Biochemist: The target is an HD family hydrolase from Cupriavidus necator.

Target sequence: MPTRSGLRVNLAHPEPEQFDIRDIALGLARECRYANQLDFHYSVAQHSVIVARHIDPEFALDGLLHDASEAYIRDLPSPLKALLPDYKAVETRIEQAIGVRFGLSPDSDRRIHEQVKAVDRRVAAAERQDLLPPIANPVPLTEDPWHALDGIEPIPEAIVPGATRPRLPASSTCSPNTAIRMFSIQT

Starting minibinder: MPPTEDDLREFLAENYPDLPTDPDAQAELFIYLVELYQQNRGIMSDAEFRARIDAIVEEAAAR

Backbone model:
Amino acid sequence: MPTRSGLRVNLAHPEPEQFDIRDIALGLARECRYANQLDFHYSVAQHSVIVARHIDPEFALDGLLHDASEAYIRDLPSPLKALLPDYKAVETRIEQAIGVRFGLSPDSDRRIHEQVKAVDRRVAAAERQDLLPPIANPVPLTEDPWHALDGIEPIPEAIVPGATRPRLPASSTCSPNTAIRMFSIQT
Amino acid sequence: MPPTEDDLREFLAENYPDLPTDPDAQAELFIYLVELYQQNRGIMSDAEFRARIDAIVEEAAAR
């Protein structure tokens, strides 16, 4: 697979030296979450920075790079990955090569894996609350991809494009678009 | 030597005035954070690293 740096990544046999942070960062910053269905740019890179800010500090690098494979093989929804076991196998091999390249914690360290997953779910709960529109066509709970986030406490900060902010009180109504204009960096 | 926090802020403000929404600015921030952590492991505490991330993000959000 060609990259911006000119390094070639072998997706079938990934090796640590094939991965450059500039290629990863660019791919994650240009990869929008939710299949680019939001009305503003919300990247995997921004998501990863938020995860790193809410994980135990000793695991911050693991949080920053937990989705780094998506720079190469994209951000697929979890229901789609579940239908594609070969894609998951490729994802795992790429994640392992990236982990070696950047000195990430071993996959066998259950504390780190569980905390990255727990924080990632709390960030996803905030993304659902702050960024996603209301459901227009209710689906059975077993088919709702967000059902697994029910009862998960979101992170204490509201997510806006490129940033987070303290959550506003319920009586202080601020639409997502209004909040974006109030807290976004604009020239 | 790795860039300072102030060097990164100045670079981003001059080249990416639309931070936090510009993808190229998000990529540069991401690179800076990864390199900062790797180059300062054992020198900068994990708490200092997180405080630097929070300061950069909070300053960007305040604009």

Structural biologist: Every structure and binding outcome here comes from prediction, not from measurement.

Biochemist: What does Ala27Glu do to the binder?

Structural biologist: The modelled interface deteriorates sharply. Ala27, in the second helix, rests against the target's Ala25, and with glutamate there is no reliable placement for the binder. A larger, charged side chain probably cannot fit that close, nonpolar contact.

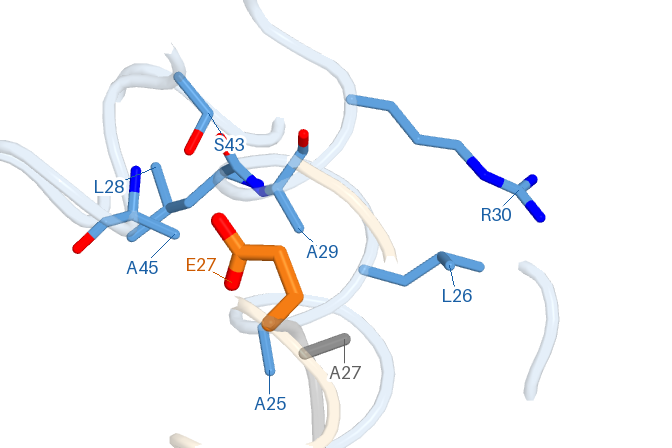
Ala27Glu overlaid on the earlier pose near target Ala25, Leu26 and Ala29, with the old side chain gray, the new one orange and target residues blue. Here and below, any dashes link polar atoms that lie close in one sampled model; the text counts only contacts that most of the models share.

Biochemist: And Phe30Tyr/Arg63Ile?

Structural biologist: The modelled interaction gets weaker, and the pose becomes uncertain. Phe30 nestles among the target's Ile21, Ala25, Leu28, Ala45, Leu64 and Leu65, while the terminal Arg63 only grazes target Ser184. Burying a hydroxyl in that greasy pocket is the likelier problem, though the edits are not tested separately.

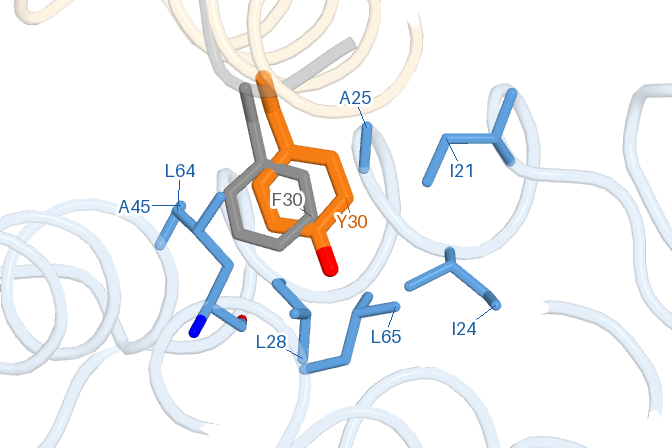
Phe30Tyr overlaid on the earlier pose, among target Ile21, Leu28, Leu64 and Leu65.

Biochemist: What about Arg50Phe, in the third helix?

Structural biologist: The modelled interface deteriorates, leaving no dependable pose. Arg50 hydrogen-bonds to the backbone of target Arg53 and Ile55 and lies against Arg53 and Pro57. A phenyl ring cannot donate those bonds, which may explain the loss.

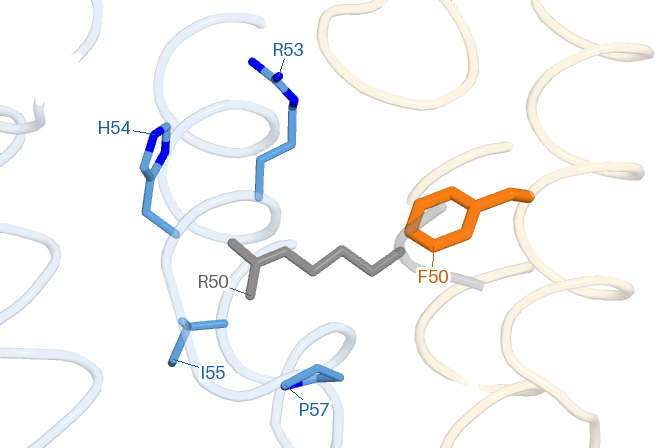
Arg50Phe overlaid on the earlier pose, beside target Arg53, Ile55 and Pro57.

Biochemist: How does Tyr16Gly fare?

Structural biologist: The modelled interface improves greatly, making this the best design so far. Neither residue at this first-helix position keeps contact with the target, but the pose shifts. The binder's Asp18, Leu19 and Ala27 gain contacts with target Arg165, Gln46 and Leu26, respectively, while its Pro20, Thr21 and Leu33 lose some. The effect looks indirect, perhaps because glycine lets the chain settle differently.

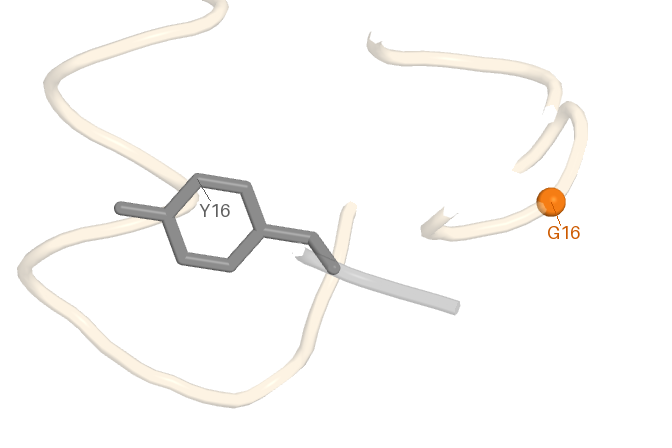
Tyr16Gly, with the old binder overlaid on the new pose and no target residue close enough to draw.

Biochemist: With Gly16 in place, what does Glu58Asp do?

Structural biologist: The modelled interaction is essentially unchanged. Neither acid makes a lasting target contact from this third-helix position, and only a little packing changes elsewhere. Glu58 stays.

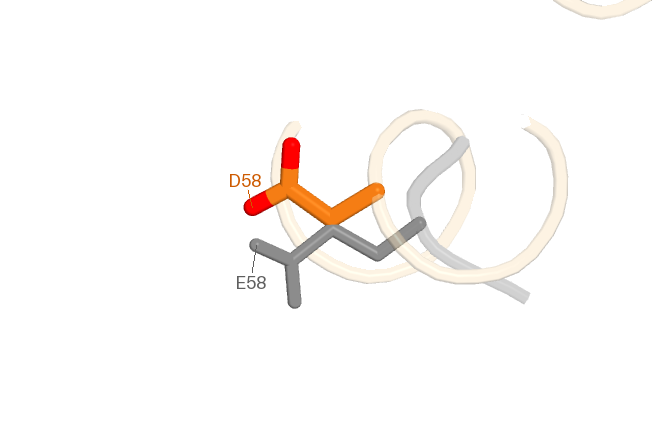
Glu58Asp, with no target residue close enough to draw.

Biochemist: And Ile31Val, in the second helix?

Structural biologist: The modelled interface holds steady. Valine keeps isoleucine's contacts with target Ile21 and Arg22 but no longer reaches Ala25, so that extra carbon seems dispensable. The edit is not carried forward.

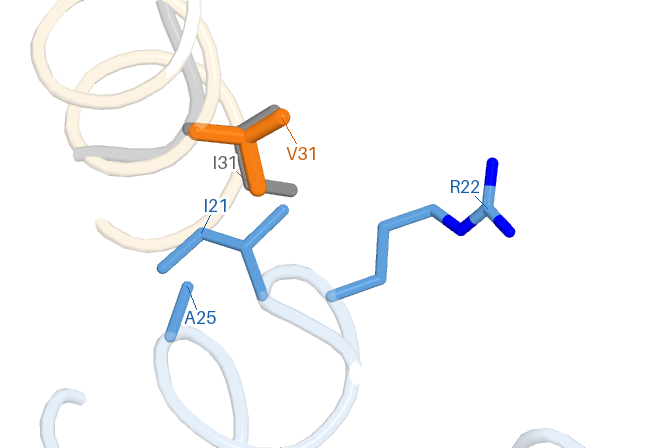
Ile31Val beside target Ile21, Arg22 and Ala25.

Biochemist: What happens with Val57Ile/Glu58Asp?

Structural biologist: The modelled interaction gets stronger, and both edits enter the best design so far. Neither position had a steady contact before; now Ile57 leans on target Arg53 and Asp58 forms a salt bridge with it. The binder's Leu33, Val34 and Gln38 gain packing, while the new contacts that came with Gly16 disappear. Since Glu58Asp alone was neutral, the gain presumably needs the longer isoleucine, by itself or with the aspartate.

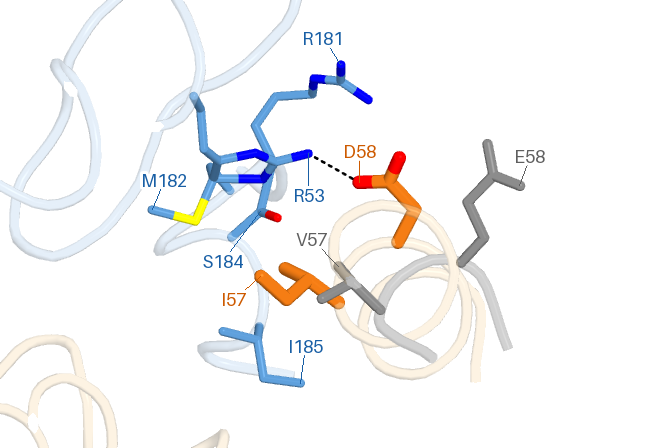
Val57Ile/Glu58Asp with target Arg53, Arg181, Met182 and Ile185.

Biochemist: What does Leu12Ile do on that background?

Structural biologist: The modelled interface deteriorates. Neither side chain holds a target contact, yet the pose moves. The binder's Leu19 and Ala27 gain packing, but Leu33 loses target Val49 and Leu64, and Tyr37 also loses Leu64. Branching nearer the backbone may disturb how the first helix sits in the binder.

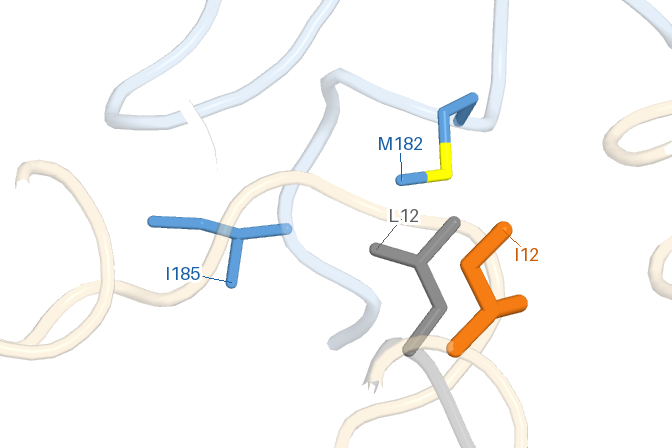
Leu12Ile with target Met182 and Ile185.

Biochemist: And Pro20Ala, also in the first helix?

Structural biologist: The modelled interface improves, so Ala20 joins the best design so far. Proline only skimmed the target's His41, Gln46, Pro161 and Gly162. Alanine settles against Pro161, and the neighbouring binder Leu19 reaches Gly162. Removing the rigid ring plausibly lets this stretch lie closer to the target loop.

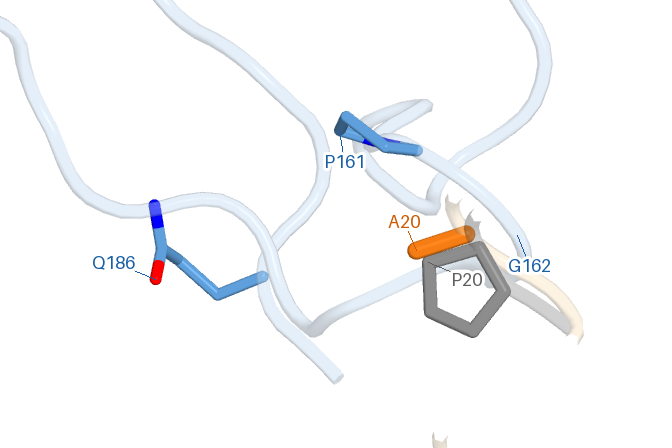
Pro20Ala with target Pro161, Gly162 and Gln186.

Biochemist: How about Ala61Val, near the binder's end?

Structural biologist: The modelled interaction stays about the same. Valine reaches target Ala163 where alanine had no steady partner, but this peripheral contact seems to add little. Ala61 remains.

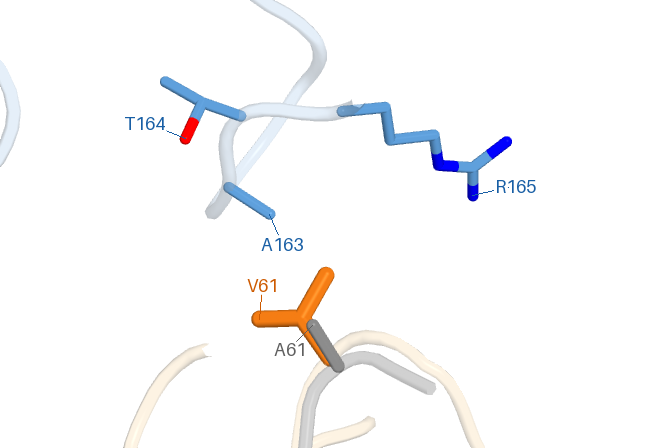
Ala61Val near target Ala163, Thr164 and Arg165.

Biochemist: What comes of Gln26Leu, in the second helix?

Structural biologist: There is no real change in the modelled interface. Glutamine's hydrogen bond to target Ser43 gives way to leucine packing against Ala29, Ala45 and Gln46. That may be an even trade, and Gln26 is retained.

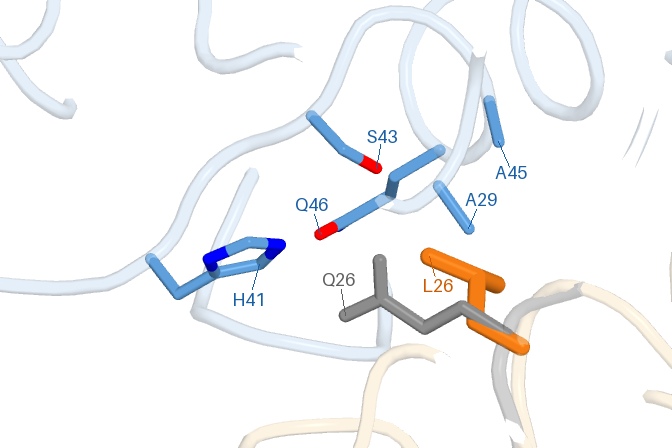
Gln26Leu among target Ala29, Ser43, Ala45 and Gln46.

Biochemist: And Pro23Ala/Ala27Pro?

Structural biologist: The modelled interaction weakens. At position 23, alanine keeps target His41 but loses Ala29, while Pro27 adds target Leu26 and Ala29 to its Ala25 contact. Binder Thr21 gains a contact, but Leu19 and Ala20 leave the target loop and Asp24 loses its salt bridge to target Arg30. Moving proline deeper into the helix could distort it, although either edit might be responsible.

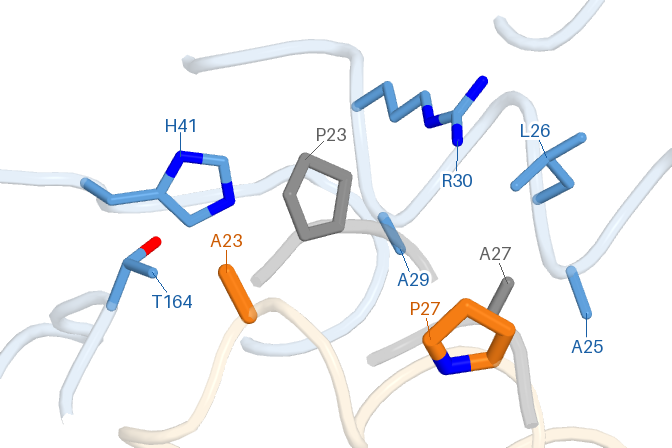
Pro23Ala/Ala27Pro with target Ala25, Leu26, Ala29, Arg30 and His41.

Biochemist: What does Ala61Trp do?

Structural biologist: The modelled interface is much as before. Unlike alanine, tryptophan lies against target Arg53, Ala163 and Thr164, and a backbone hydrogen bond forms with Arg165. As with valine, added contact here brings no clear benefit, so the edit is left out.

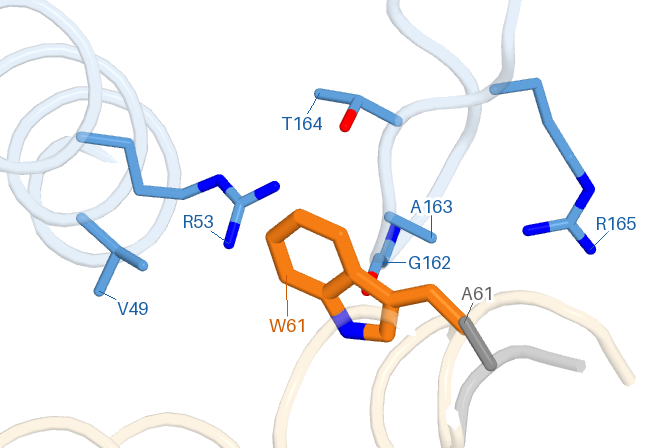
Ala61Trp with target Arg53, Ala163, Thr164 and Arg165.

Biochemist: And Asp58Val?

Structural biologist: The modelled interaction gets much weaker. Valine cannot make aspartate's salt bridge and hardly reaches target Arg53, and binder Ile57 loses its hold on that residue too. The acid appears to matter in this arrangement, even though it had no steady partner alongside Val57.

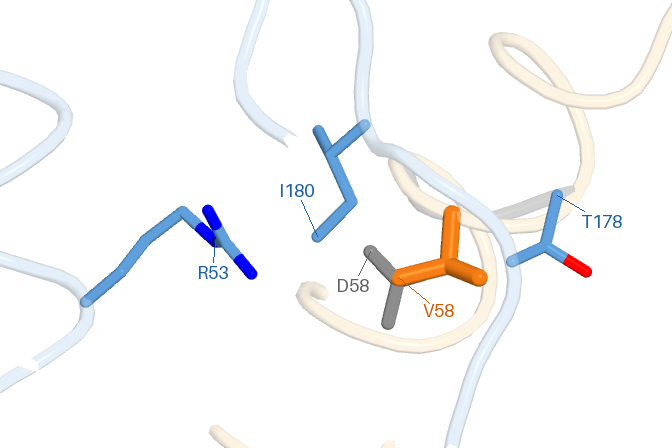
Asp58Val with target Arg53, Thr178 and Ile180.

Biochemist: What about Asp54Asn, one helical turn away?

Structural biologist: The modelled interaction is comparable, and Asp54 stays. Asparagine still lies against target Arg53 but gives up the salt bridge. Binder Ile57 also loses that arginine, and Asp58 comes near the like-charged target Glu157. The contacts don't explain why this costs so little; perhaps Asp58 supplies enough charge pairing.

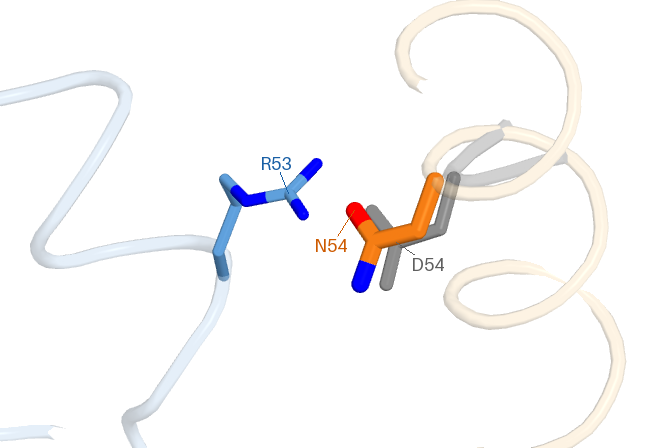
Asp54Asn beside target Arg53.

Biochemist: How does Gln26Leu/Arg50Gln turn out?

Structural biologist: The modelled interface deteriorates severely. The binder adopts a different pose, with Leu26 against target Ile21 and Leu61, away from glutamine's partner Ser43. Gln50 bonds to target Arg4, abandoning arginine's hydrogen bonds to the backbone of Ala52, Arg53 and Ile55. Gln26Leu alone was neutral, so suspicion falls on losing Arg50, consistent with Arg50Phe. Glutamine is probably too short to replace it.

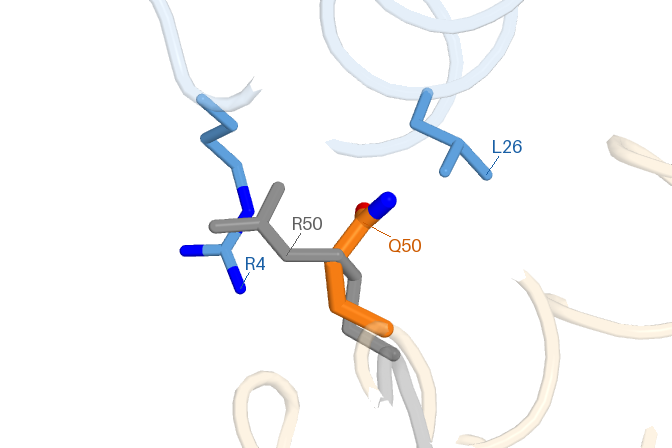
Arg50Gln with target Arg4 and Leu26, the old binder overlaid on the new pose.

Biochemist: And Gln26Asn?

Structural biologist: The modelled interface neither improves nor deteriorates appreciably. The shorter amide loses the bond to target Ser43 and only brushes Ala29 and Gln46. That bond therefore seems optional, even without leucine's packing to compensate. Gln26 is kept.

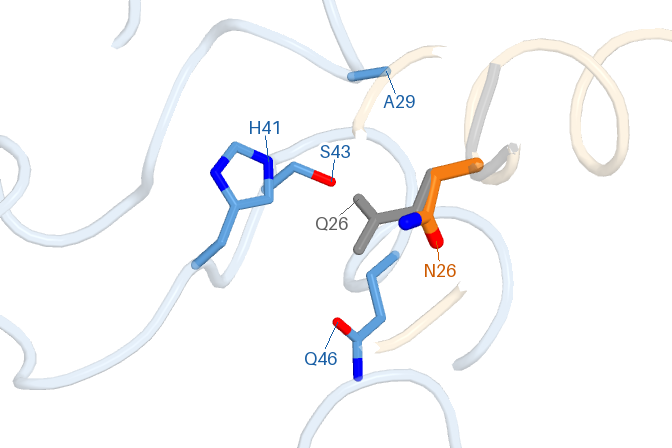
Gln26Asn near target Ala29, His41, Ser43 and Gln46.

Biochemist: What does Ala47Glu do, in the third helix?

Structural biologist: The modelled interaction remains about level. Both residues touch target Pro57, and the added charge finds no partner, presumably staying in solvent. The edit is not adopted.

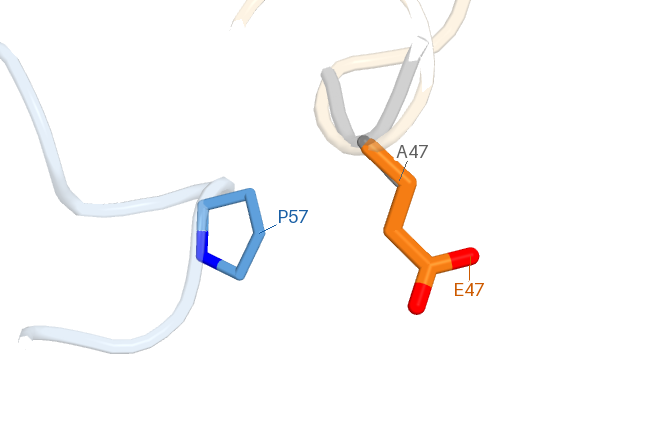
Ala47Glu beside target Pro57.

Biochemist: Which design is best overall?

Structural biologist: The one carrying Tyr16Gly/Pro20Ala/Val57Ile/Glu58Asp. Its interface is confidently predicted, and its modelled interaction is far stronger than the starting design's.

Final sequence: MPPTEDDLREFLAENGPDLATDPDAQAELFIYLVELYQQNRGIMSDAEFRARIDAIIDEAAAR

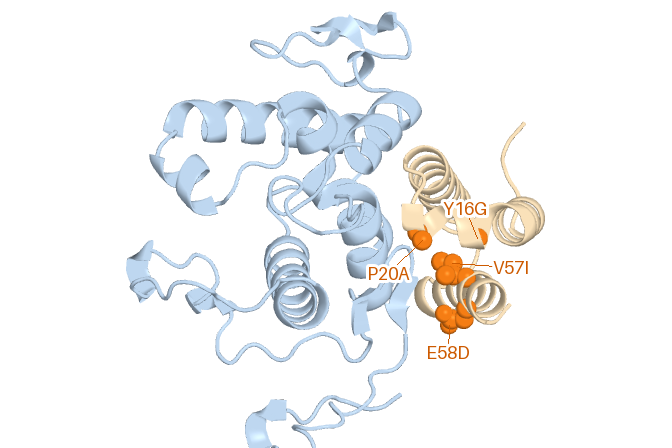
The final complex, target pale blue and binder pale orange, with side chains that differ from the start as orange spheres.

Biochemist: So what does this target want from a binder?

Structural biologist: The predictions favor a nonpolar face on the binder's second helix. Phe30 fills the hydrophobic pocket, Leu33, Val34 and Tyr37 cover the patch around target Leu61 and Leu64, and a small Ala27 fits against target Ala25. At the edge, binder Pro23 meets target Ala29 and His41, and Asp24 pairs with target Arg30.

On the third helix, they favor Arg50 for hydrogen bonds to the target backbone, with Ile57 and an acidic Asp58 engaging target Arg53. In the first helix, they favor Gly16, which seems to act indirectly, and Ala20 against target Pro161.

Binder positions 26, 31, 47, 54 and 61 tolerate the single edits tried, without a predicted gain. The changes to avoid are glutamate at 27, replacing Arg50, valine at 58 and isoleucine at 12. Tyrosine at 30 and moving the proline from 23 to 27 also look unfavorable, though that evidence comes only from paired edits.